Side-chain replacements in a nanobody against a Kitasatospora RICIN domain-containing protein

The target is a RICIN domain-containing protein from unclassified Kitasatospora: MSAKTTIVVRNYSDGTSLAAGEGGRLRSRDSTARPQTWILTEVDSFGDGVGICTFSSTASPGTCLQAAGVGAAVTHEAGDGESSAQLWVVEPGGETTIGAVGSRGAVLQGNGPDAPVTLVRARGTLNQRWILHAE

The starting nanobody, numbered sequentially rather than by an antibody scheme: QVQLVESGGGLVQAGGSLRLSCAASGSTFSIILMGWYRQAPGKQRDFLAVILGNGRPYYADSVKGRFTISRDNAKNTAYLQMNSLKVEDTAVYYCAALSRGNIVGDYWGQGTQVTVSS

Co-folded model of the target and the binder:
Amino acid sequence: MSAKTTIVVRNYSDGTSLAAGEGGRLRSRDSTARPQTWILTEVDSFGDGVGICTFSSTASPGTCLQAAGVGAAVTHEAGDGESSAQLWVVEPGGETTIGAVGSRGAVLQGNGPDAPVTLVRARGTLNQRWILHAE
Amino acid sequence: QVQLVESGGGLVQAGGSLRLSCAASGSTFSIILMGWYRQAPGKQRDFLAVILGNGRPYYADSVKGRFTISRDNAKNTAYLQMNSLKVEDTAVYYCAALSRGNIVGDYWGQGTQVTVSS
């Protein structure tokens, strides 16, 4: 069985949290708003803290964080982790980028409160870093 | 660090099959996953398949049922078996590997040409 952890996902630059919205959209909730939780499921793991994971929405059950094209908004879509677009590379339990397995070199970027979360080329900026808080 | 070399490309008739190989060398102990991508002239590079260290494969919808990815960890080699090839499969095929030492970047091979004739 794959390890599962309930987490809150917060952007390092401004504390906004990842939230599933309507229509498959993601939203960044302001740092003062109640965050949504996600179920982080480890699909494969390595001995130095790196994992390949899915992120399942607790607020929209049956949906997972799904990569789109580079430059496009990331979505949450129906799935069971069988799509490579729903696989992400992370360092579980800490500060990390959230990298798309199917779009190499591309990572999750927060863009401020109430803005879409996007898939973009990694540039080392603070808004491309995330804190995964176990609940 | 990690070097990747693709082989097995060539000319094949539509409906035919081809098997690509991607041999990894260097610091191969750090490889987390290996994958195959392709790029046709004038188009963006498309994801095809990835195989995890634990052997689990994942496929793009466009190739599910026709392509099979596998790996031989003892040889540090990934394979792409391509069946029922179509003219639209014509592209340069690239192997990529993700290393745990650089989780935001990839190592890429130089590519192998696959040409499917009607």
């Amino acid at each position: 069985m794959s390890a599962k952890t309930t987490i809150v996902v917060r952007n390092y630059s401004d504390g906004t949290s990842l939230a599933a919205g309507e229509g498959g959209r993601l939203r960044s909730r302001d740092s003062t708003a109640r965050p949504q939780t996600w179920i982080l499921t480890e699909v494969d793991s390595f001995g130095d803290g790196v994992g390949i994971c899915t992120f399942s929405s607790t607020a929209s059950p049956g949906t997972c964080l799904q990569a789109a094209g580079v430059g496009a908004a990331v979505t949450h879509e129906a799935g069971d982790g069988e799509s490579s677009a729903q696989l992400w590379v992370v360092e579980p339990g800490g500060e990390t980028t959230i990298g798309a397995v199917g779009s190499r070199g591309a990572v999750l970027q927060g863009n401020g409160p109430d803005a879409p979360v996007t898939l973009v080329r990694a540039r080392g900026t603070l808004n491309q870093r995330w804190i995964l808080h176990a609940e | 660090q990690v070097q990747l070399v693709e082989s097995g490309g060539g000319l094949v008739q539509a409906g035919g099959s081809l098997r690509l190989s991607c041999a990894a060398s260097g610091s191969t102990f750090s490889i987390i996953l290996m994958g195959w991508y392709r790029q046709a002239p004038g188009k963006q590079r498309d994801f095809l398949a990835v195989i995890l260290g634990n052997g689990r494969p994942y496929y793009a919808d466009s190739v599910k049922g026709r392509f099979t990815i596998s790996r031989d960890n003892a040889k540090n080699t990934a394979y792409l078996q391509m069946n029922s090839l179509k003219v639209e499969d014509t592209a340069v095929y690239y192997c990529a590997a993700l290393s745990r030492g650089n989780i935001v970047g990839d190592y890429w091979g130089q590519g192998t040409q696959v040409t499917v004739s009607s």

All structures and effects on binding described here are computed predictions, not measurements.

1. G53P, in the binder's CDR2 loop, is predicted to leave binding about unchanged. The glycine backbone hydrogen-bonds to target Asp44, whereas proline, which has no backbone NH, rests against target Phe46. Binder Asn54 also loses its hydrogen bond to the backbone of target Val43. The new packing may offset these losses. The starting design remains the baseline.

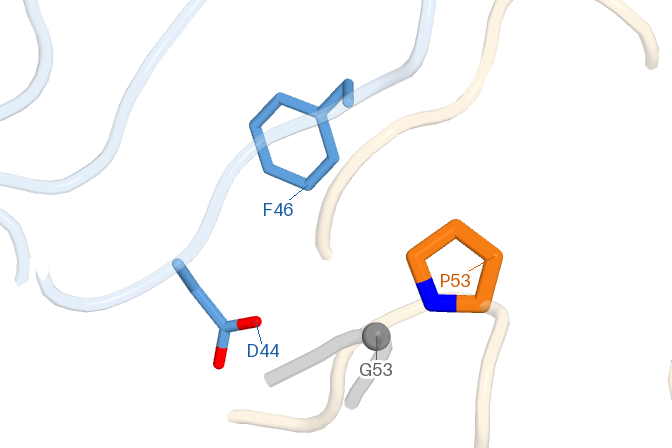
G53P beside target Asp44 and Phe46, with the old side chain in gray, the new one in orange and target residues in blue. Only one of the repeated predictions is pictured each time, with dashes for its possible hydrogen bonds; only those that persist from model to model count as bonds in the text.

2. There is reason to expect that L52F makes binding much weaker. This CDR2 leucine lies against target Asp44 and Ile52, and with phenylalanine there the binder cannot be placed reliably. A rigid ring may be too bulky for the space, though there are no dependable new contacts to confirm it. Leucine stays.

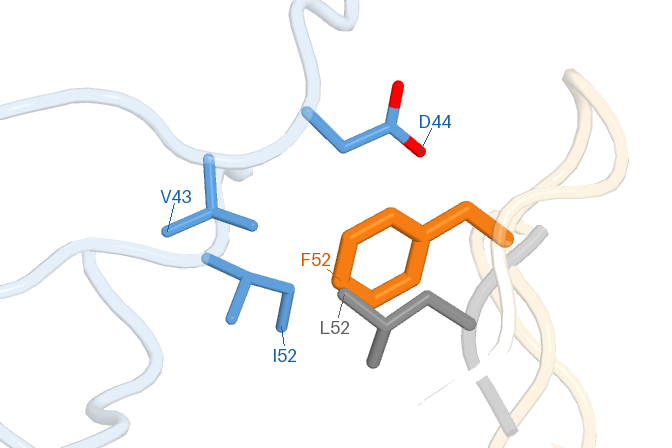
L52F with target Val43, Asp44 and Ile52.

3. Under L52M, the predicted affinity hardly moves. Methionine keeps leucine's contacts with target Asp44 and Ile52 and also reaches Phe46, but binder Gly53 and Asn54 lose their hydrogen bonds to that strand. A flexible nonpolar chain seems acceptable without offering a net gain, and the baseline stands.

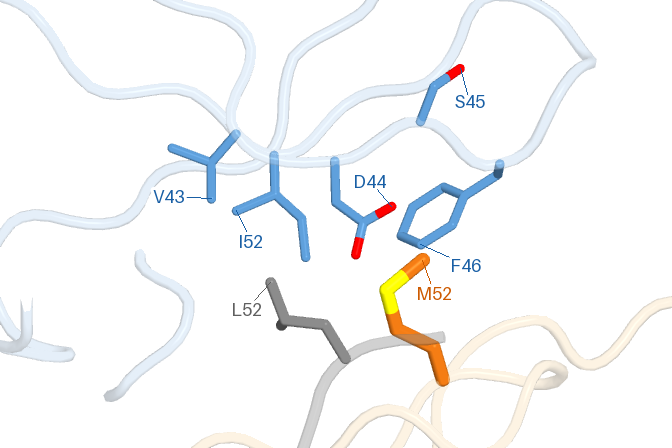
L52M with target Val43, Asp44, Ser45, Phe46 and Ile52.

4. Swapped into the baseline, S99Y boosts modelled binding. Neither serine nor tyrosine at this CDR3 position touches the target consistently, so the contacts do not explain the gain. An effect on the loop's shape is one possibility. This mutant becomes the baseline.

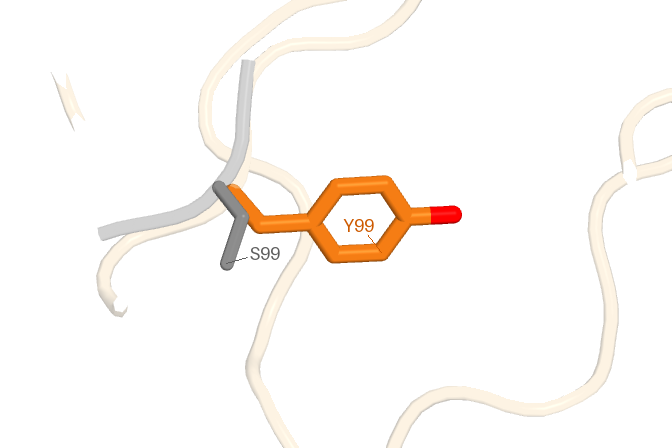
S99Y, with no target residue near enough to draw.

5. In our computational screen, Y58F leaves binding much the same. Either ring at this CDR2 position sits against target Glu82, Ser84 and Leu87, which suggests that the hydroxyl contributes little. Elsewhere, binder Phe47 picks up target Gly102 while binder Leu52 parts from target Ile52. The replacement is not kept.

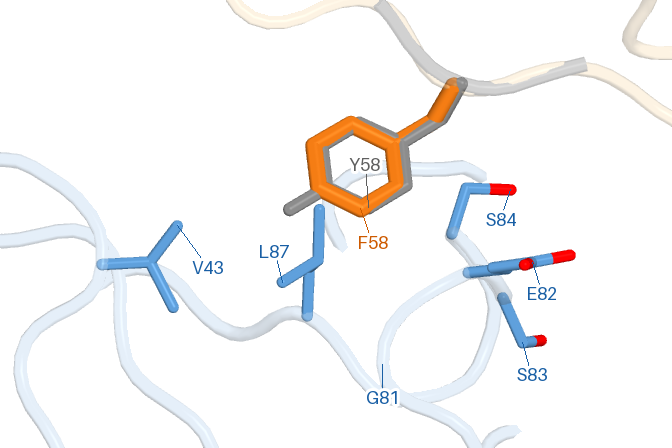
Y58F with target Val43, Gly81, Glu82, Ser83, Ser84 and Leu87.

6. We can expect G53R/Y58F/R100P to make binding stronger. Arg53 keeps glycine's backbone hydrogen bond to target Asp44, adds one to the backbone of Ser45 and forms a salt bridge with Asp48. In CDR3, Pro100 still touches target Asp48 but gives up the salt bridge that Arg100 made. Phe58 trades target Ser84 for Val43. Arginine plausibly suits this acidic stretch, but no single replacement can take the credit, and Y58F alone was neutral. All three enter the baseline.

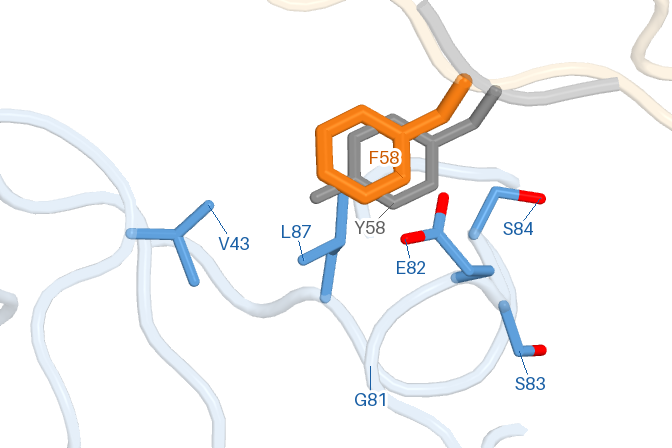
The Y58F replacement of this mutant, with target Val43, Gly81, Glu82, Ser83, Ser84 and Leu87.

7. Under L33M, in CDR1, the computed affinity moves upward. Leucine touches target Val101, whereas methionine settles against Phe46 and Ile52 as the binder shifts. Binder Phe58 now also meets target Gly81 and Ser83, and binder Tyr59 bonds backbone to backbone with target Glu82. The unbranched chain may fit the hydrophobic patch in a way that lets CDR2 seat better. Met33 is carried forward.

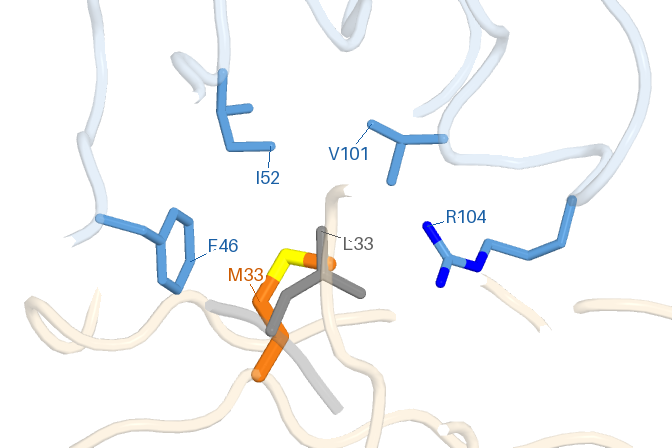
L33M with target Phe46, Ile52, Val101 and Arg104.

8. Introduced into the baseline, P100E severely impairs predicted binding. Proline by now lies on target Phe46 and Val50, and its backbone hydrogen-bonds to target Arg104. Glutamate instead bonds to the backbone of target Gly47 and Asp48, bringing its negative charge close to that of Asp48. The binder shifts, and its Met33 leaves target Phe46 and Ile52. Repulsion and lost nonpolar packing probably both contribute. Proline stays.

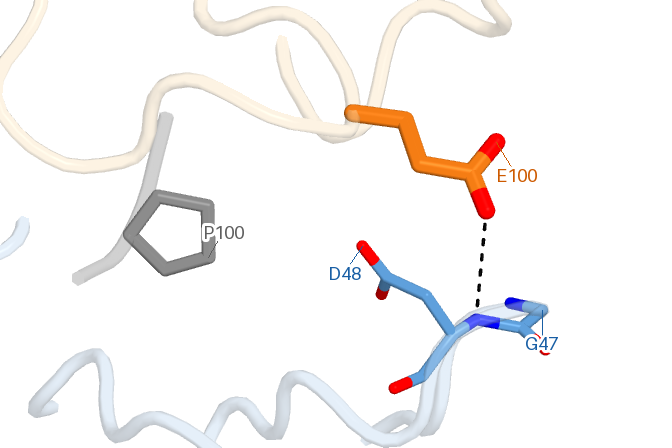
P100E with target Gly47 and Asp48, the old binder overlaid on the new pose.

9. I103Y is predicted to make little difference to binding. This CDR3 isoleucine leans on target Arg104, while tyrosine reaches Thr97 and Ala122. Binder Asn102 also gains contacts with target Val89 and Thr97. New contacts need not add up to a better interface, and the baseline is unchanged.

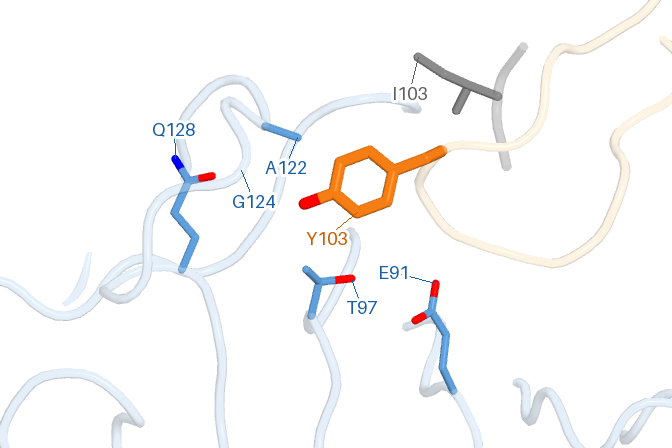
I103Y with target Glu91, Thr97, Ala122, Gly124 and Gln128, the old binder overlaid on the new pose.

10. There is reason to expect that I32F strengthens binding. Neither side chain at this CDR1 position holds a lasting contact with the target, so the effect is probably indirect. Binder Tyr99 now lies against target Phe46 and hydrogen-bonds to the backbone of Gly47, and binder Pro100 reaches target Val89, while CDR2 loses packing on target Val43. The ring may help position CDR3. This mutant is the new baseline.

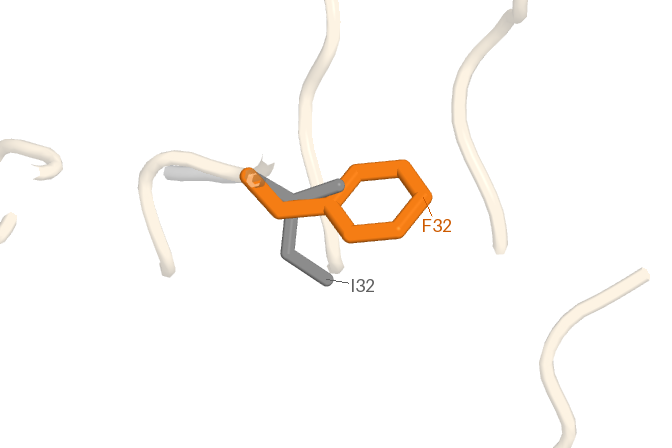
I32F, with no target residue near enough to draw.

11. Under M33I, the modelled affinity moves downward. Isoleucine touches target Phe46 and Ile52 just as methionine does, but binder Leu52 loses target Ile52, and binder Asn54 loses its hydrogen bonds to target Val43 and Asp44. A branched chain may nudge the neighboring CDR2 out of place. Met33 is retained.

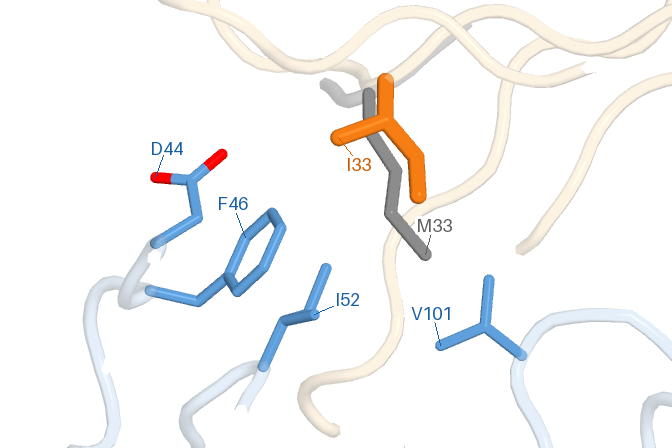
M33I with target Asp44, Phe46, Ile52 and Val101.

12. Swapped into the baseline, L52K sharply impairs computed binding. Leucine's packing on target Asp44 and Ile52 gives way to a salt bridge with Asp44 and a hydrogen bond to the Ser45 backbone, and the binder docks differently. The charge pairing looks attractive, but it apparently cannot replace the nonpolar fit that leucine or methionine provides. The mutant is dropped.

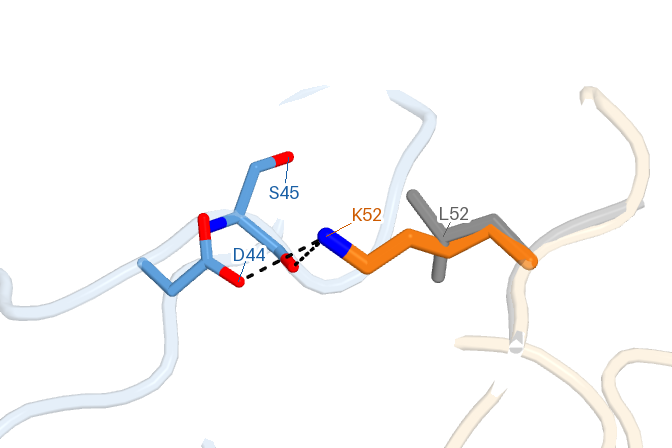
L52K with target Asp44 and Ser45, the old binder overlaid on the new pose.

13. In our computational screen, M33V/F58L/Y59Q weakens binding greatly. Val33 keeps target Phe46 but loses Ile52. Where Phe58 covers target Gly81 through Ser84 and Leu87, leucine meets only Glu82 and Leu87. Gln59 merely grazes target Ser84, without the backbone hydrogen bonds that Tyr59 makes to Glu82 and Ser84, and the binder shifts. Smaller side chains may loosen both patches, but this mutant cannot apportion the loss. None of the replacements is kept.

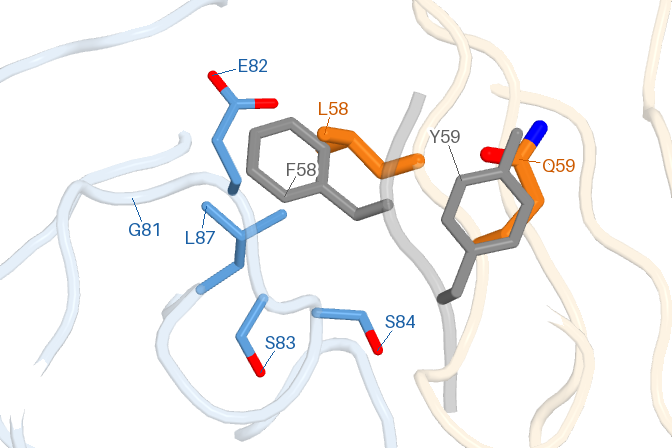
F58L/Y59Q with target Gly81, Glu82, Ser83, Ser84 and Leu87.

14. I31V/M33L/D106E is expected to make binding much weaker. The direct contacts change little: residue 31 still only brushes target Phe46, residue 33 still meets Phe46 and Ile52, and residue 106, in CDR3, keeps its salt bridge to target Arg104. However, the backbones of binder Asn54 and Ala60 lose their hydrogen bonds to target Asp44 and Ser84, respectively. Mutant 7 makes the return to leucine a suspect, though the other replacements may contribute. The baseline holds.

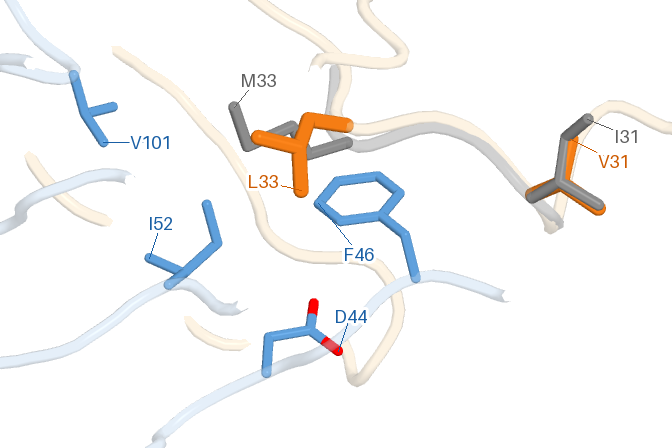
I31V/M33L with target Asp44, Phe46, Ile52 and Val101.

15. Under F58L alone, the predicted affinity falls steeply. Phenylalanine spreads across target Gly81 through Ser84 and Leu87, while the mutant yields no trustworthy arrangement of the complex. Since tyrosine and phenylalanine performed alike, this loop seems to need a broad aromatic face. The same replacement could account for much of the loss in mutant 13. Phe58 stays.

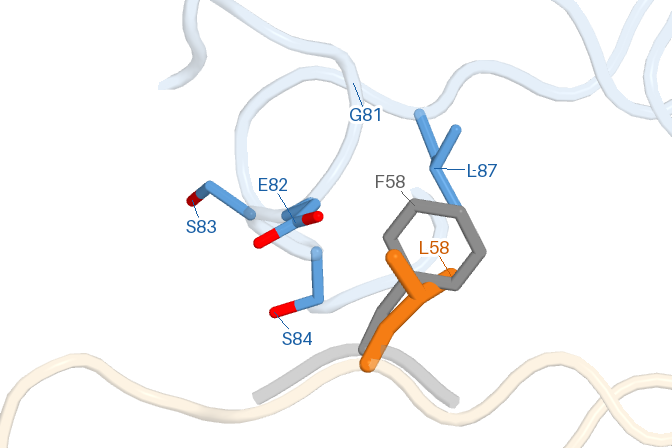
F58L with target Gly81, Glu82, Ser83, Ser84 and Leu87.

16. Placed in the baseline, M33Y impairs modelled binding. Tyrosine preserves the contacts with target Phe46 and Ile52 and even hydrogen-bonds to Arg104. Yet, as with isoleucine, binder Leu52 loses target Ile52 and the backbone of binder Asn54 lets go of target Asp44. A ring, like a branch, may fit less easily beside CDR2 than methionine does. It is not adopted.

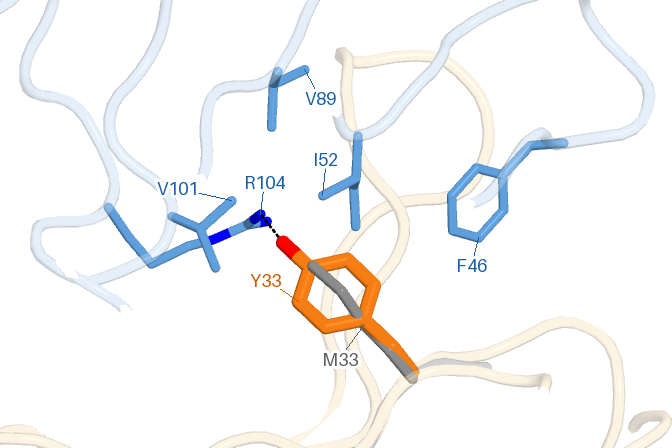
M33Y with target Phe46, Ile52, Val89, Val101 and Arg104.

17. D106N is predicted to weaken binding. Aspartate forms a salt bridge with target Arg104, whereas asparagine makes only glancing contact with it. The two side chains are nearly the same size, so the lost charge is the likely cause. Asp106 stays.

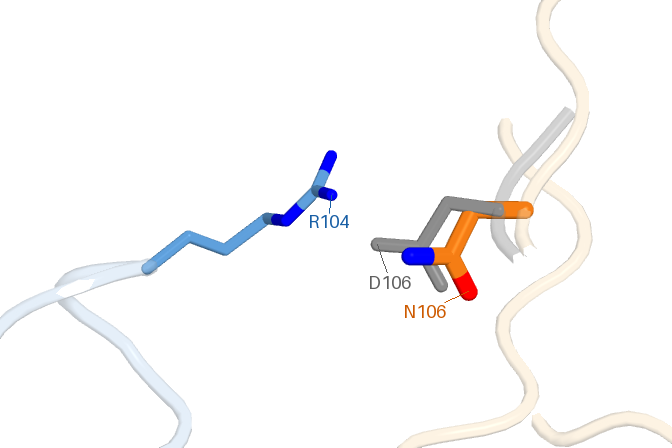
D106N with target Arg104.

The best design overall is mutant 10, which carries I32F/L33M/G53R/Y58F/S99Y/R100P and is predicted, with a confidently modelled interface, to bind far better than the starting nanobody: QVQLVESGGGLVQAGGSLRLSCAASGSTFSIFMMGWYRQAPGKQRDFLAVILRNGRPFYADSVKGRFTISRDNAKNTAYLQMNSLKVEDTAVYYCAALYPGNIVGDYWGQGTQVTVSS

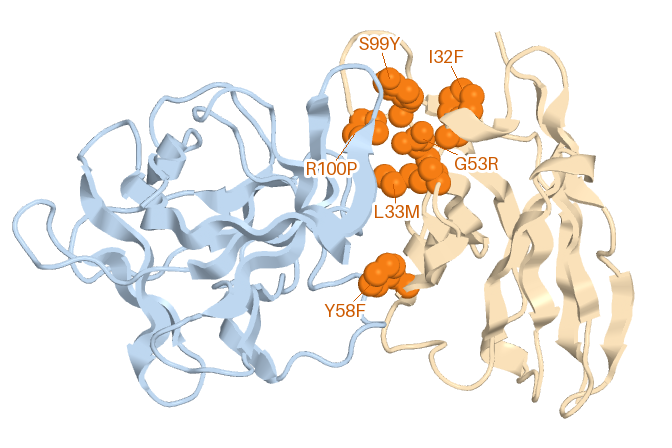
The final complex, with the target in pale blue, the binder in pale orange and side chains that differ from the start as orange spheres.

For this target, the predictions favor a binder that covers the hydrophobic patch around target Phe46 and Ile52, using a flexible methionine at position 33 and leucine or methionine at 52. They also favor an aromatic ring at binder position 58 over the target loop from Gly81 to Ser84, next to the backbone hydrogen bonds of binder Tyr59, and a negative charge at 106 facing target Arg104. Binder Arg53 ends up paired with target Asp44, and binder Pro100 lies on target Phe46, Val50 and Val89, although those two replacements were only introduced together. Aromatic residues at binder positions 32 and 99 are favored too, perhaps by shaping the loops.

The predictions disfavor phenylalanine or lysine at binder position 52, branched or aromatic chains at 33, leucine at 58, glutamate at 100 near target Asp48, and loss of the charge at 106. They also caution against judging a replacement by its own contacts, since a new hydrogen bond or salt bridge can accompany a poorer fit elsewhere.